The target is bacterial ribonuclease H.

Target sequence: MKSVKLFSDGSCLGNPGAGGWAYILQYGDAIKKASGAEAMTTNNQMELTAAIMGLSALKQPCRVELFTDSEYVVKAISSWLAKWVATDFKGKKNADLWRRYLAAAAPHEIKASWVKGHAGHPQNEECDAMARAAAEAIKG

Starting nanobody binder, numbered sequentially along the chain: QLQLVESGGGLVQAGGSMRLSCAASRNIYKYFMGWHRQAPGKQRELVAKIVFRITVYADSVKGRFTISRDNTKNTVYLQMNSLKVEDTAVYYCAADHFVSKETYWGQGTQVTVSS

Here is the predicted structure of the unmutated complex.
Amino acid sequence: MKSVKLFSDGSCLGNPGAGGWAYILQYGDAIKKASGAEAMTTNNQMELTAAIMGLSALKQPCRVELFTDSEYVVKAISSWLAKWVATDFKGKKNADLWRRYLAAAAPHEIKASWVKGHAGHPQNEECDAMARAAAEAIKG
Amino acid sequence: QLQLVESGGGLVQAGGSMRLSCAASRNIYKYFMGWHRQAPGKQRELVAKIVFRITVYADSVKGRFTISRDNTKNTVYLQMNSLKVEDTAVYYCAADHFVSKETYWGQGTQVTVSS
Repeated sequence: MKSVKLFSDGSCLGNPGAGGWAYILQYGDAIKKASGAEAMTTNNQMELTAAIMGLSALKQPCRVELFTDSEYVVKAISSWLAKWVATDFKGKKNADLWRRYLAAAAPHEIKASWVKGHAGHPQNEECDAMARAAAEAIKG
Repeated sequence: QLQLVESGGGLVQAGGSMRLSCAASRNIYKYFMGWHRQAPGKQRELVAKIVFRITVYADSVKGRFTISRDNTKNTVYLQMNSLKVEDTAVYYCAADHFVSKETYWGQGTQVTVSS
């Protein structure tokens, strides 16, 4: 099973408002980057979408270390999602998006790691720039 | 098109143990997998559910039953310990697809617990 690093970030110019998502996948020297935009979305939706899109780009089962500055995404993956699955997402926002996360994550072993602000992860800074650029582009 | 086949049921004395198996016709990565049971004259009820490493149990079976899965064999198991007469039922394997929410059922296996 290959070990890969996934860096993800979401950005939203309003909350709600125009938003962007971005990821960087790293496996040895191999790098894959992507970004996208949504005209009306939220910060949490873009943070989660970035992770979904990065996981969906993997073509085989991987051991994935996910790096994000989203406490929402990290806490959900590490703890809250178990409770949400147990209650079939009753009363939870973004249930359909989390179901898409489950489908994208299913073949993989995932460890979510929180990145504190701008503390020395250039890939996350690049994801921020890419996500922000995507959001600006769709705005206008 | 997902087919589920249960096995392992039968007769067992109260206090005994039994393991049920559910073989799936394809990989089960994108499904909530679970066991339900239906006793005579009663509604079908959830017994246990598993997705990834997350497990959910009915209160009546917590501490006695364990659900597990082997994705390489496309198989889900239900280990039933400390069996009681009230555990007597037909046990059904179920698979719920994450996105489409379509549900697939096995034909069931009888478990009978005698006093």

All structures and effects on binding described here are computed predictions, not measurements.

The first mutant carries Y29R in CDR1 of the binder, where the tyrosine rests against target P107. The substitution has no appreciable predicted effect on binding, and the starting design remains the current lead. R29 gives up the proline contact and only grazes target A106. Since that loss costs so little, the tyrosine probably contributes little to begin with.

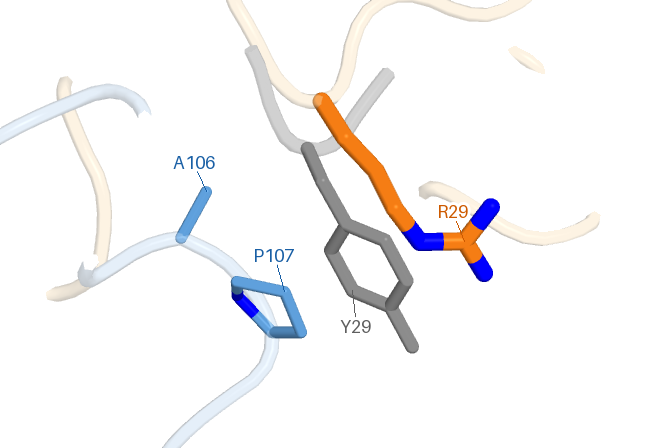
Y29R beside target A106 and P107, with the old side chain in gray, the new one in orange and target residues in blue. The close-ups each come from a single predicted structure, whose polar contacts are dashed; the text goes by what most predictions agree on, which may be fewer bonds.

D96E lengthens an acidic side chain in the binder's CDR3 that has no consistent contact with the target. Its predicted effect on binding is favorable, and the mutant becomes the current lead. E96 forms a salt bridge with target R99, which the extra methylene group presumably brings within reach. This appears to outweigh both its proximity to the like-charged target D88 and the loss of packing between binder Y29 and target P107.

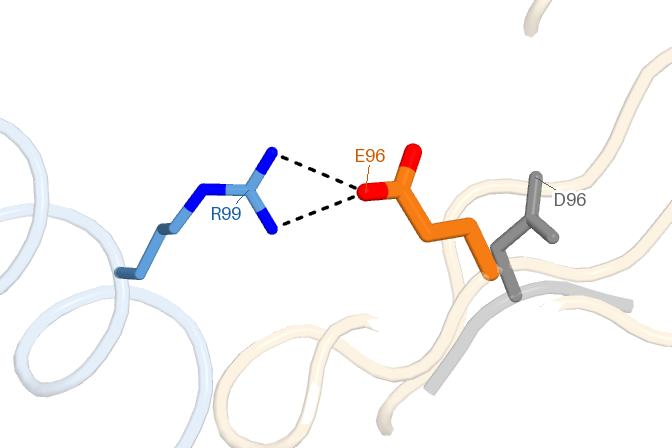
D96E in the binder, shown with target R99.

With E96 retained, F98L replaces a CDR3 ring that lies against target L102 and A103, at a position whose backbone hydrogen-bonds to target R99. Against the current lead, this mutant ties on predicted affinity and is not carried forward. L98 keeps the same contacts, suggesting that an aromatic ring is not essential here. Elsewhere, binder F32 and F52 lose contact with target L102, while F32 gains target R99 and binder Y29 gains target A106 and P107. These shifts may offset one another.

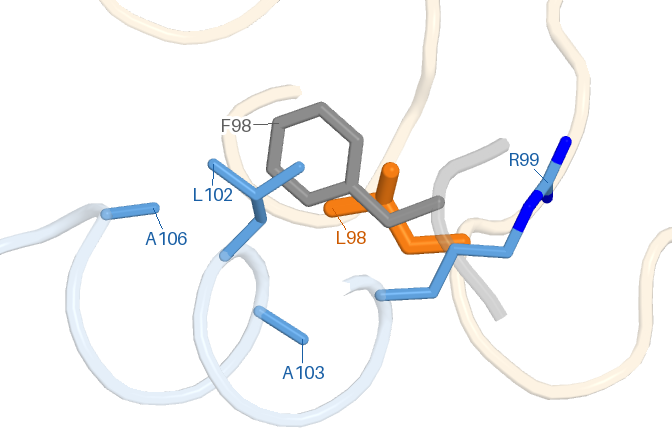
F98L with target R99, L102, A103 and A106.

F52Y adds a hydroxyl to a binder CDR2 ring that contacts target L102, A105 and A106. For this mutant, modelled binding is essentially unchanged, so F52 stays. Y52 still lies against L102 and A106 and hydrogen-bonds to their backbone, but no longer packs against A105. The new bonding may only repay the cost of removing water from the hydroxyl.

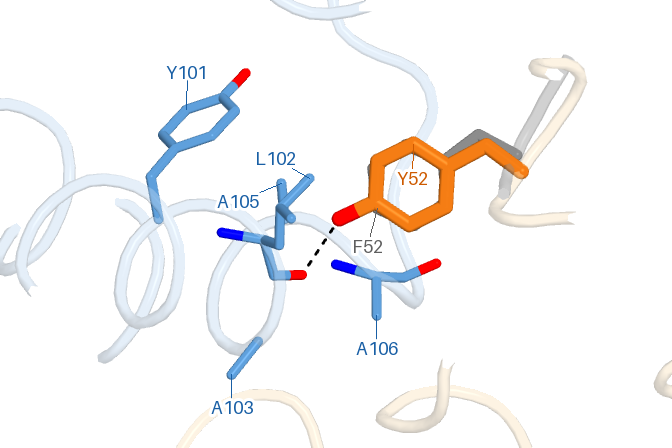
F52Y with target Y101, L102, A103, A105 and A106.

Also in CDR2, V51I enlarges a binder side chain that sits against target V85. The mutant is expected to bind far less avidly than the current lead and is set aside. No reliable bound arrangement is predicted, so contacts cannot be assigned to I51. One possibility is that valine already fills the available space, leaving no room for even one more carbon.

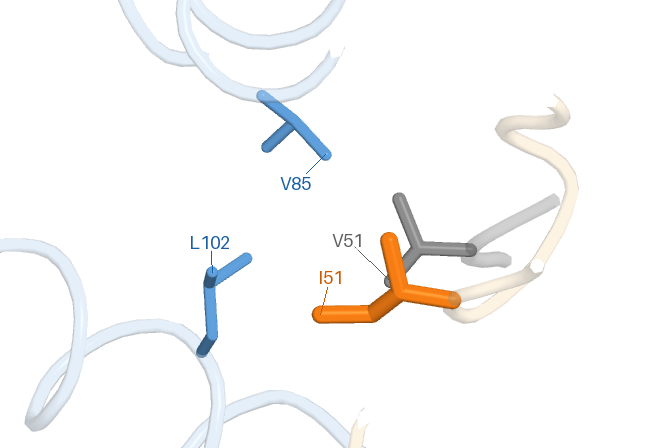
V51I with target V85 and L102.

K101A truncates a binder CDR3 lysine that forms a salt bridge with target D96 and lies along target R99, despite their shared positive charge. The prediction for binding is unfavorable, and K101 is kept. A101 loses the salt bridge and scarcely reaches R99, although binder Y29 picks up contact with target A106. The lysine's charge pairing and packing together seem to be worth more than any relief from repulsion.

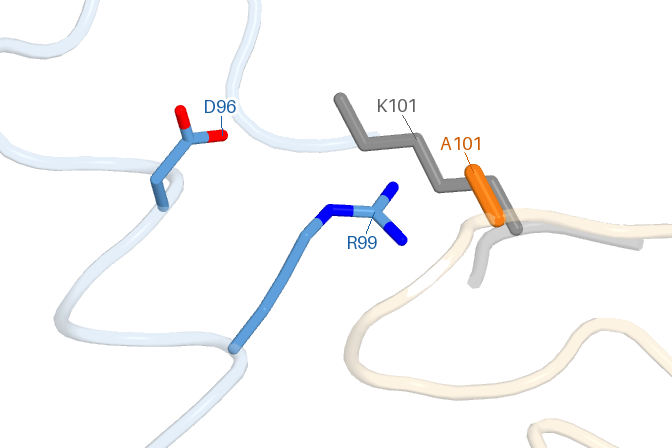
K101A in the binder, shown with target D96 and R99.

F32W places a larger ring system in CDR1, where the binder's phenylalanine contacts target V85 and L102. The computed effect on binding is strongly unfavorable, leaving the current lead in place. The complex can no longer be modelled with confidence, so there are no contacts to explain the result. The indole may be too bulky, or its NH too polar, for a site between these aliphatic target residues.

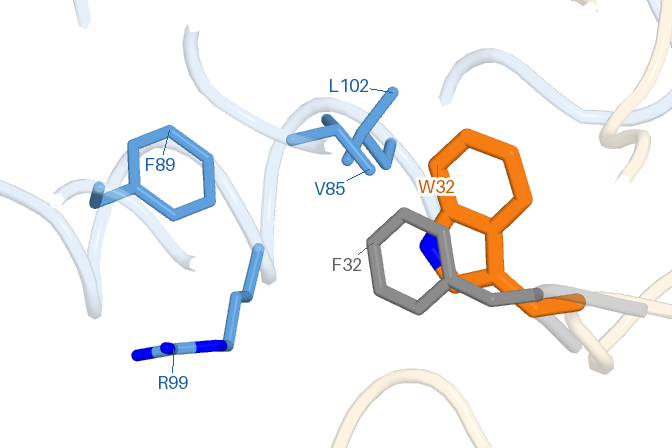
F32W with target V85, F89, R99 and L102.

F98Y adds a hydroxyl to the binder ring that covers target L102 and A103. Against the current lead, the mutant loses on predicted affinity and is dropped. Y98 preserves that packing and the backbone hydrogen bond to target R99, and binder Y29 gains contact with target A106 and P107. The contacts therefore do not account for the decline, though a hydroxyl without a partner may be costly on this nonpolar surface.

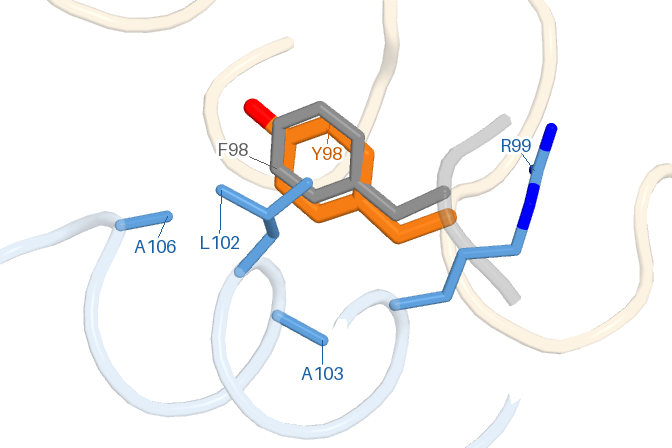
F98Y with target R99, L102, A103 and A106.

F98V exchanges the same ring, over target L102 and A103, for a small side chain branched at its beta carbon. For this mutant, binding is predicted to deteriorate, and F98 is retained. V98 holds on to A103 and the backbone hydrogen bond to target R99 but loses L102, while binder Y29 gains target A106. Valine is probably too short to span the surface that phenylalanine and leucine both cover.

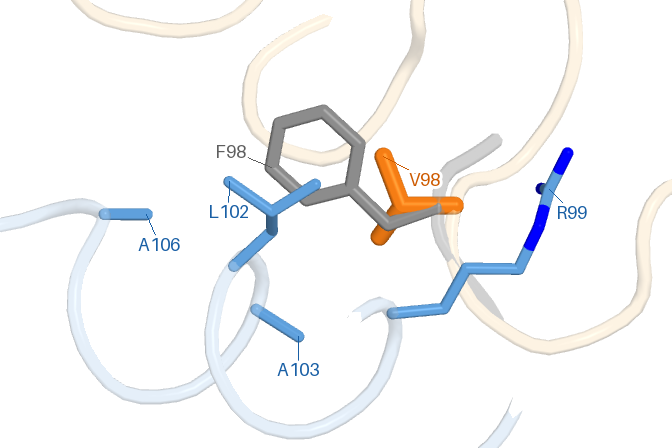
F98V with target R99, L102, A103 and A106.

F32Y puts a hydroxyl at the tip of the binder ring that meets target V85 and L102. The mutant is expected to bind much less avidly than the current lead and is not adopted. As with tryptophan, its placement on the target is too uncertain for contacts to be read. Both replacements add size and a polar group, which suggests a close-fitting, nonpolar site around F32.

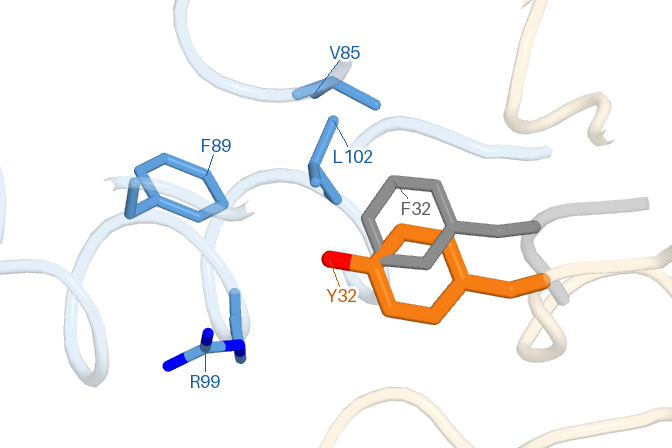
F32Y with target V85, F89, R99 and L102.

F98I introduces an isomer of leucine where the binder's phenylalanine touches target L102 and A103. The predicted consequence for binding is unfavorable, and the current lead stands. I98 keeps those contacts and the backbone hydrogen bond, and it also packs against target R99, while binder Y29 regains target P107. Lost contacts thus cannot explain the result. Because leucine is tolerated and valine and isoleucine are not, branching at the beta carbon may suit this part of the loop poorly.

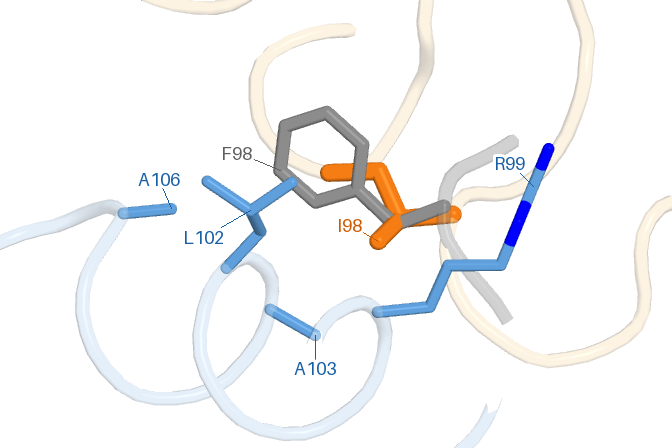
F98I with target R99, L102, A103 and A106.

E96V removes the binder carboxylate that pairs with target R99 and sits near target D88. Its modelled effect on binding is unfavorable, so E96 remains. V96 makes no persistent contact with the target, and the backbone hydrogen bond from binder F98 to target R99 also disappears. Together with the aspartate comparison, this suggests that the position needs both negative charge and reach, perhaps partly to hold the arginine near the CDR3 backbone.

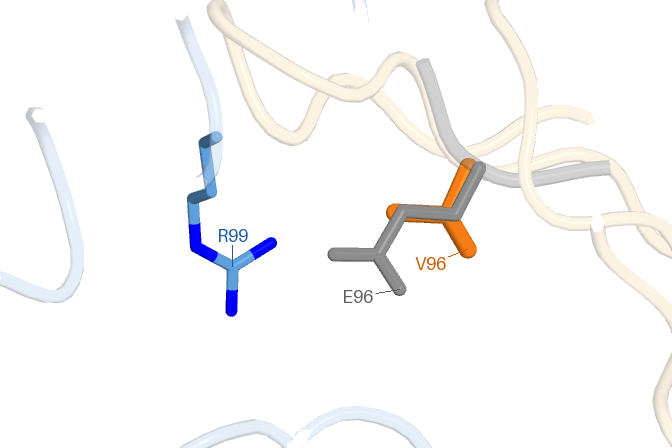
E96V in the binder, shown with target R99.

Y29I replaces the binder's CDR1 tyrosine, which in the current lead only brushes target A106. Against that lead, the mutant wins on predicted affinity by a wide margin, making D96E+Y29I the current lead. I29 settles against both target A106 and P107, where a helix gives way to a loop. A compact, branched hydrophobic group probably fits this small nonpolar surface more closely than a flat ring or a long, charged arginine.

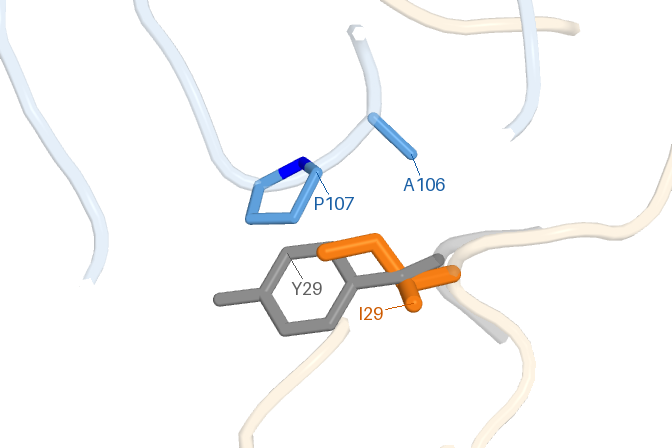
Y29I with target A106 and P107.

In this background, F98T puts a small polar residue in place of the binder ring on target L102 and A103. Binding is predicted to deteriorate sharply, and the substitution is rejected. T98 retains those contacts and the backbone hydrogen bond, and adds packing against target R99. Elsewhere, binder F32 trades target V85 for R99, binder F52 loses target A105, and binder K49 loses a salt bridge with target D88. Threonine combines beta branching with a hydroxyl, which may both mismatch the local surface and unsettle the wider interface.

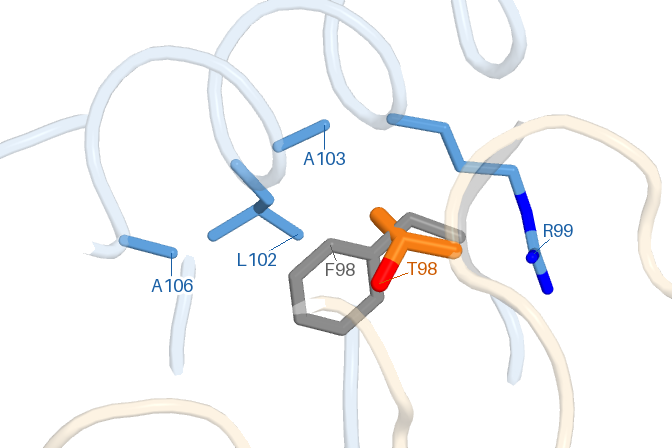
F98T with target R99, L102, A103 and A106.

I54W introduces a large aromatic group in CDR2, where the isoleucine of the current lead contacts target A82. The mutant is expected to bind more avidly than the current lead and takes its place. W54 extends across target L81, A82 and V85, although binder F52 loses contact with target A105. The broad indole probably buries more of this nonpolar helical face than isoleucine can.

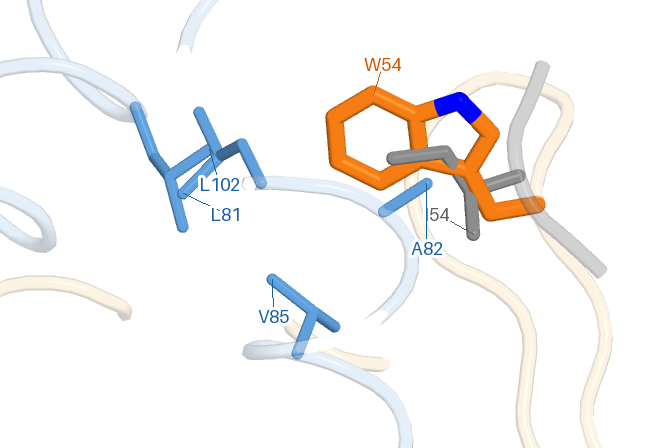
I54W with target L81, A82, V85 and L102.

I29F substitutes an aromatic ring for the binder isoleucine that rests on target A106 and P107. The prediction for binding is unfavorable, and I29 is kept. F29 loses P107 and makes only glancing contact with A106, much as tyrosine does in the D96E background. This points to shape, more than hydrophobicity alone, as the likely source of isoleucine's advantage.

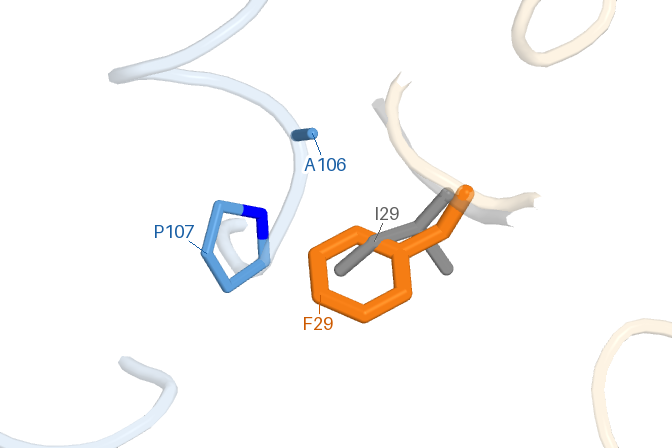
I29F with target A106 and P107.

The best design overall is Y29I+I54W+D96E. It is predicted to bind far better than the starting nanobody, and its interface is modelled with confidence.

Final sequence: QLQLVESGGGLVQAGGSMRLSCAASRNIIKYFMGWHRQAPGKQRELVAKIVFRWTVYADSVKGRFTISRDNTKNTVYLQMNSLKVEDTAVYYCAAEHFVSKETYWGQGTQVTVSS

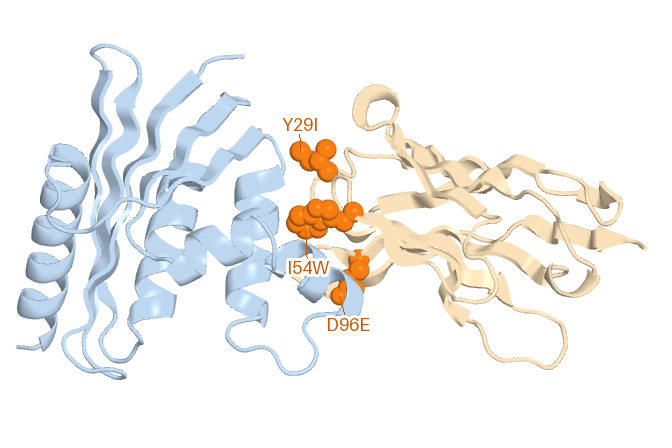
The whole final complex, with the target in pale blue, the binder in pale orange and the side chains changed by Y29I+I54W+D96E as orange spheres.

The predictions favor a binder that covers a mostly helical, nonpolar surface of this target with closely fitted hydrophobic side chains. Binder F32 and V51 meet target V85, while binder F32, F52 and F98 gather around target L102. On one side, isoleucine at binder position 29 suits target A106 and P107. On the other, tryptophan at position 54 covers target L81, A82 and V85. Position 98 accepts phenylalanine or leucine, and position 52 accepts phenylalanine or tyrosine.

The predictions also favor long, charged side chains in CDR3, with binder E96 paired to target R99 and binder K101 to target D96. In the final model, binder K30, V56 and V99 additionally contact target A103, A86 and R100, respectively, and binder K49 hydrogen-bonds to the backbone of target V85, but no mutant tests the preferences of these positions.

The substitutions to avoid, according to the predictions, are above all larger residues at binder position 51, larger and more polar rings at 32, and threonine at 98. Tyrosine, valine and isoleucine at 98 are also disfavored, as are tyrosine, phenylalanine and arginine at 29 and short, uncharged residues at 96 or 101.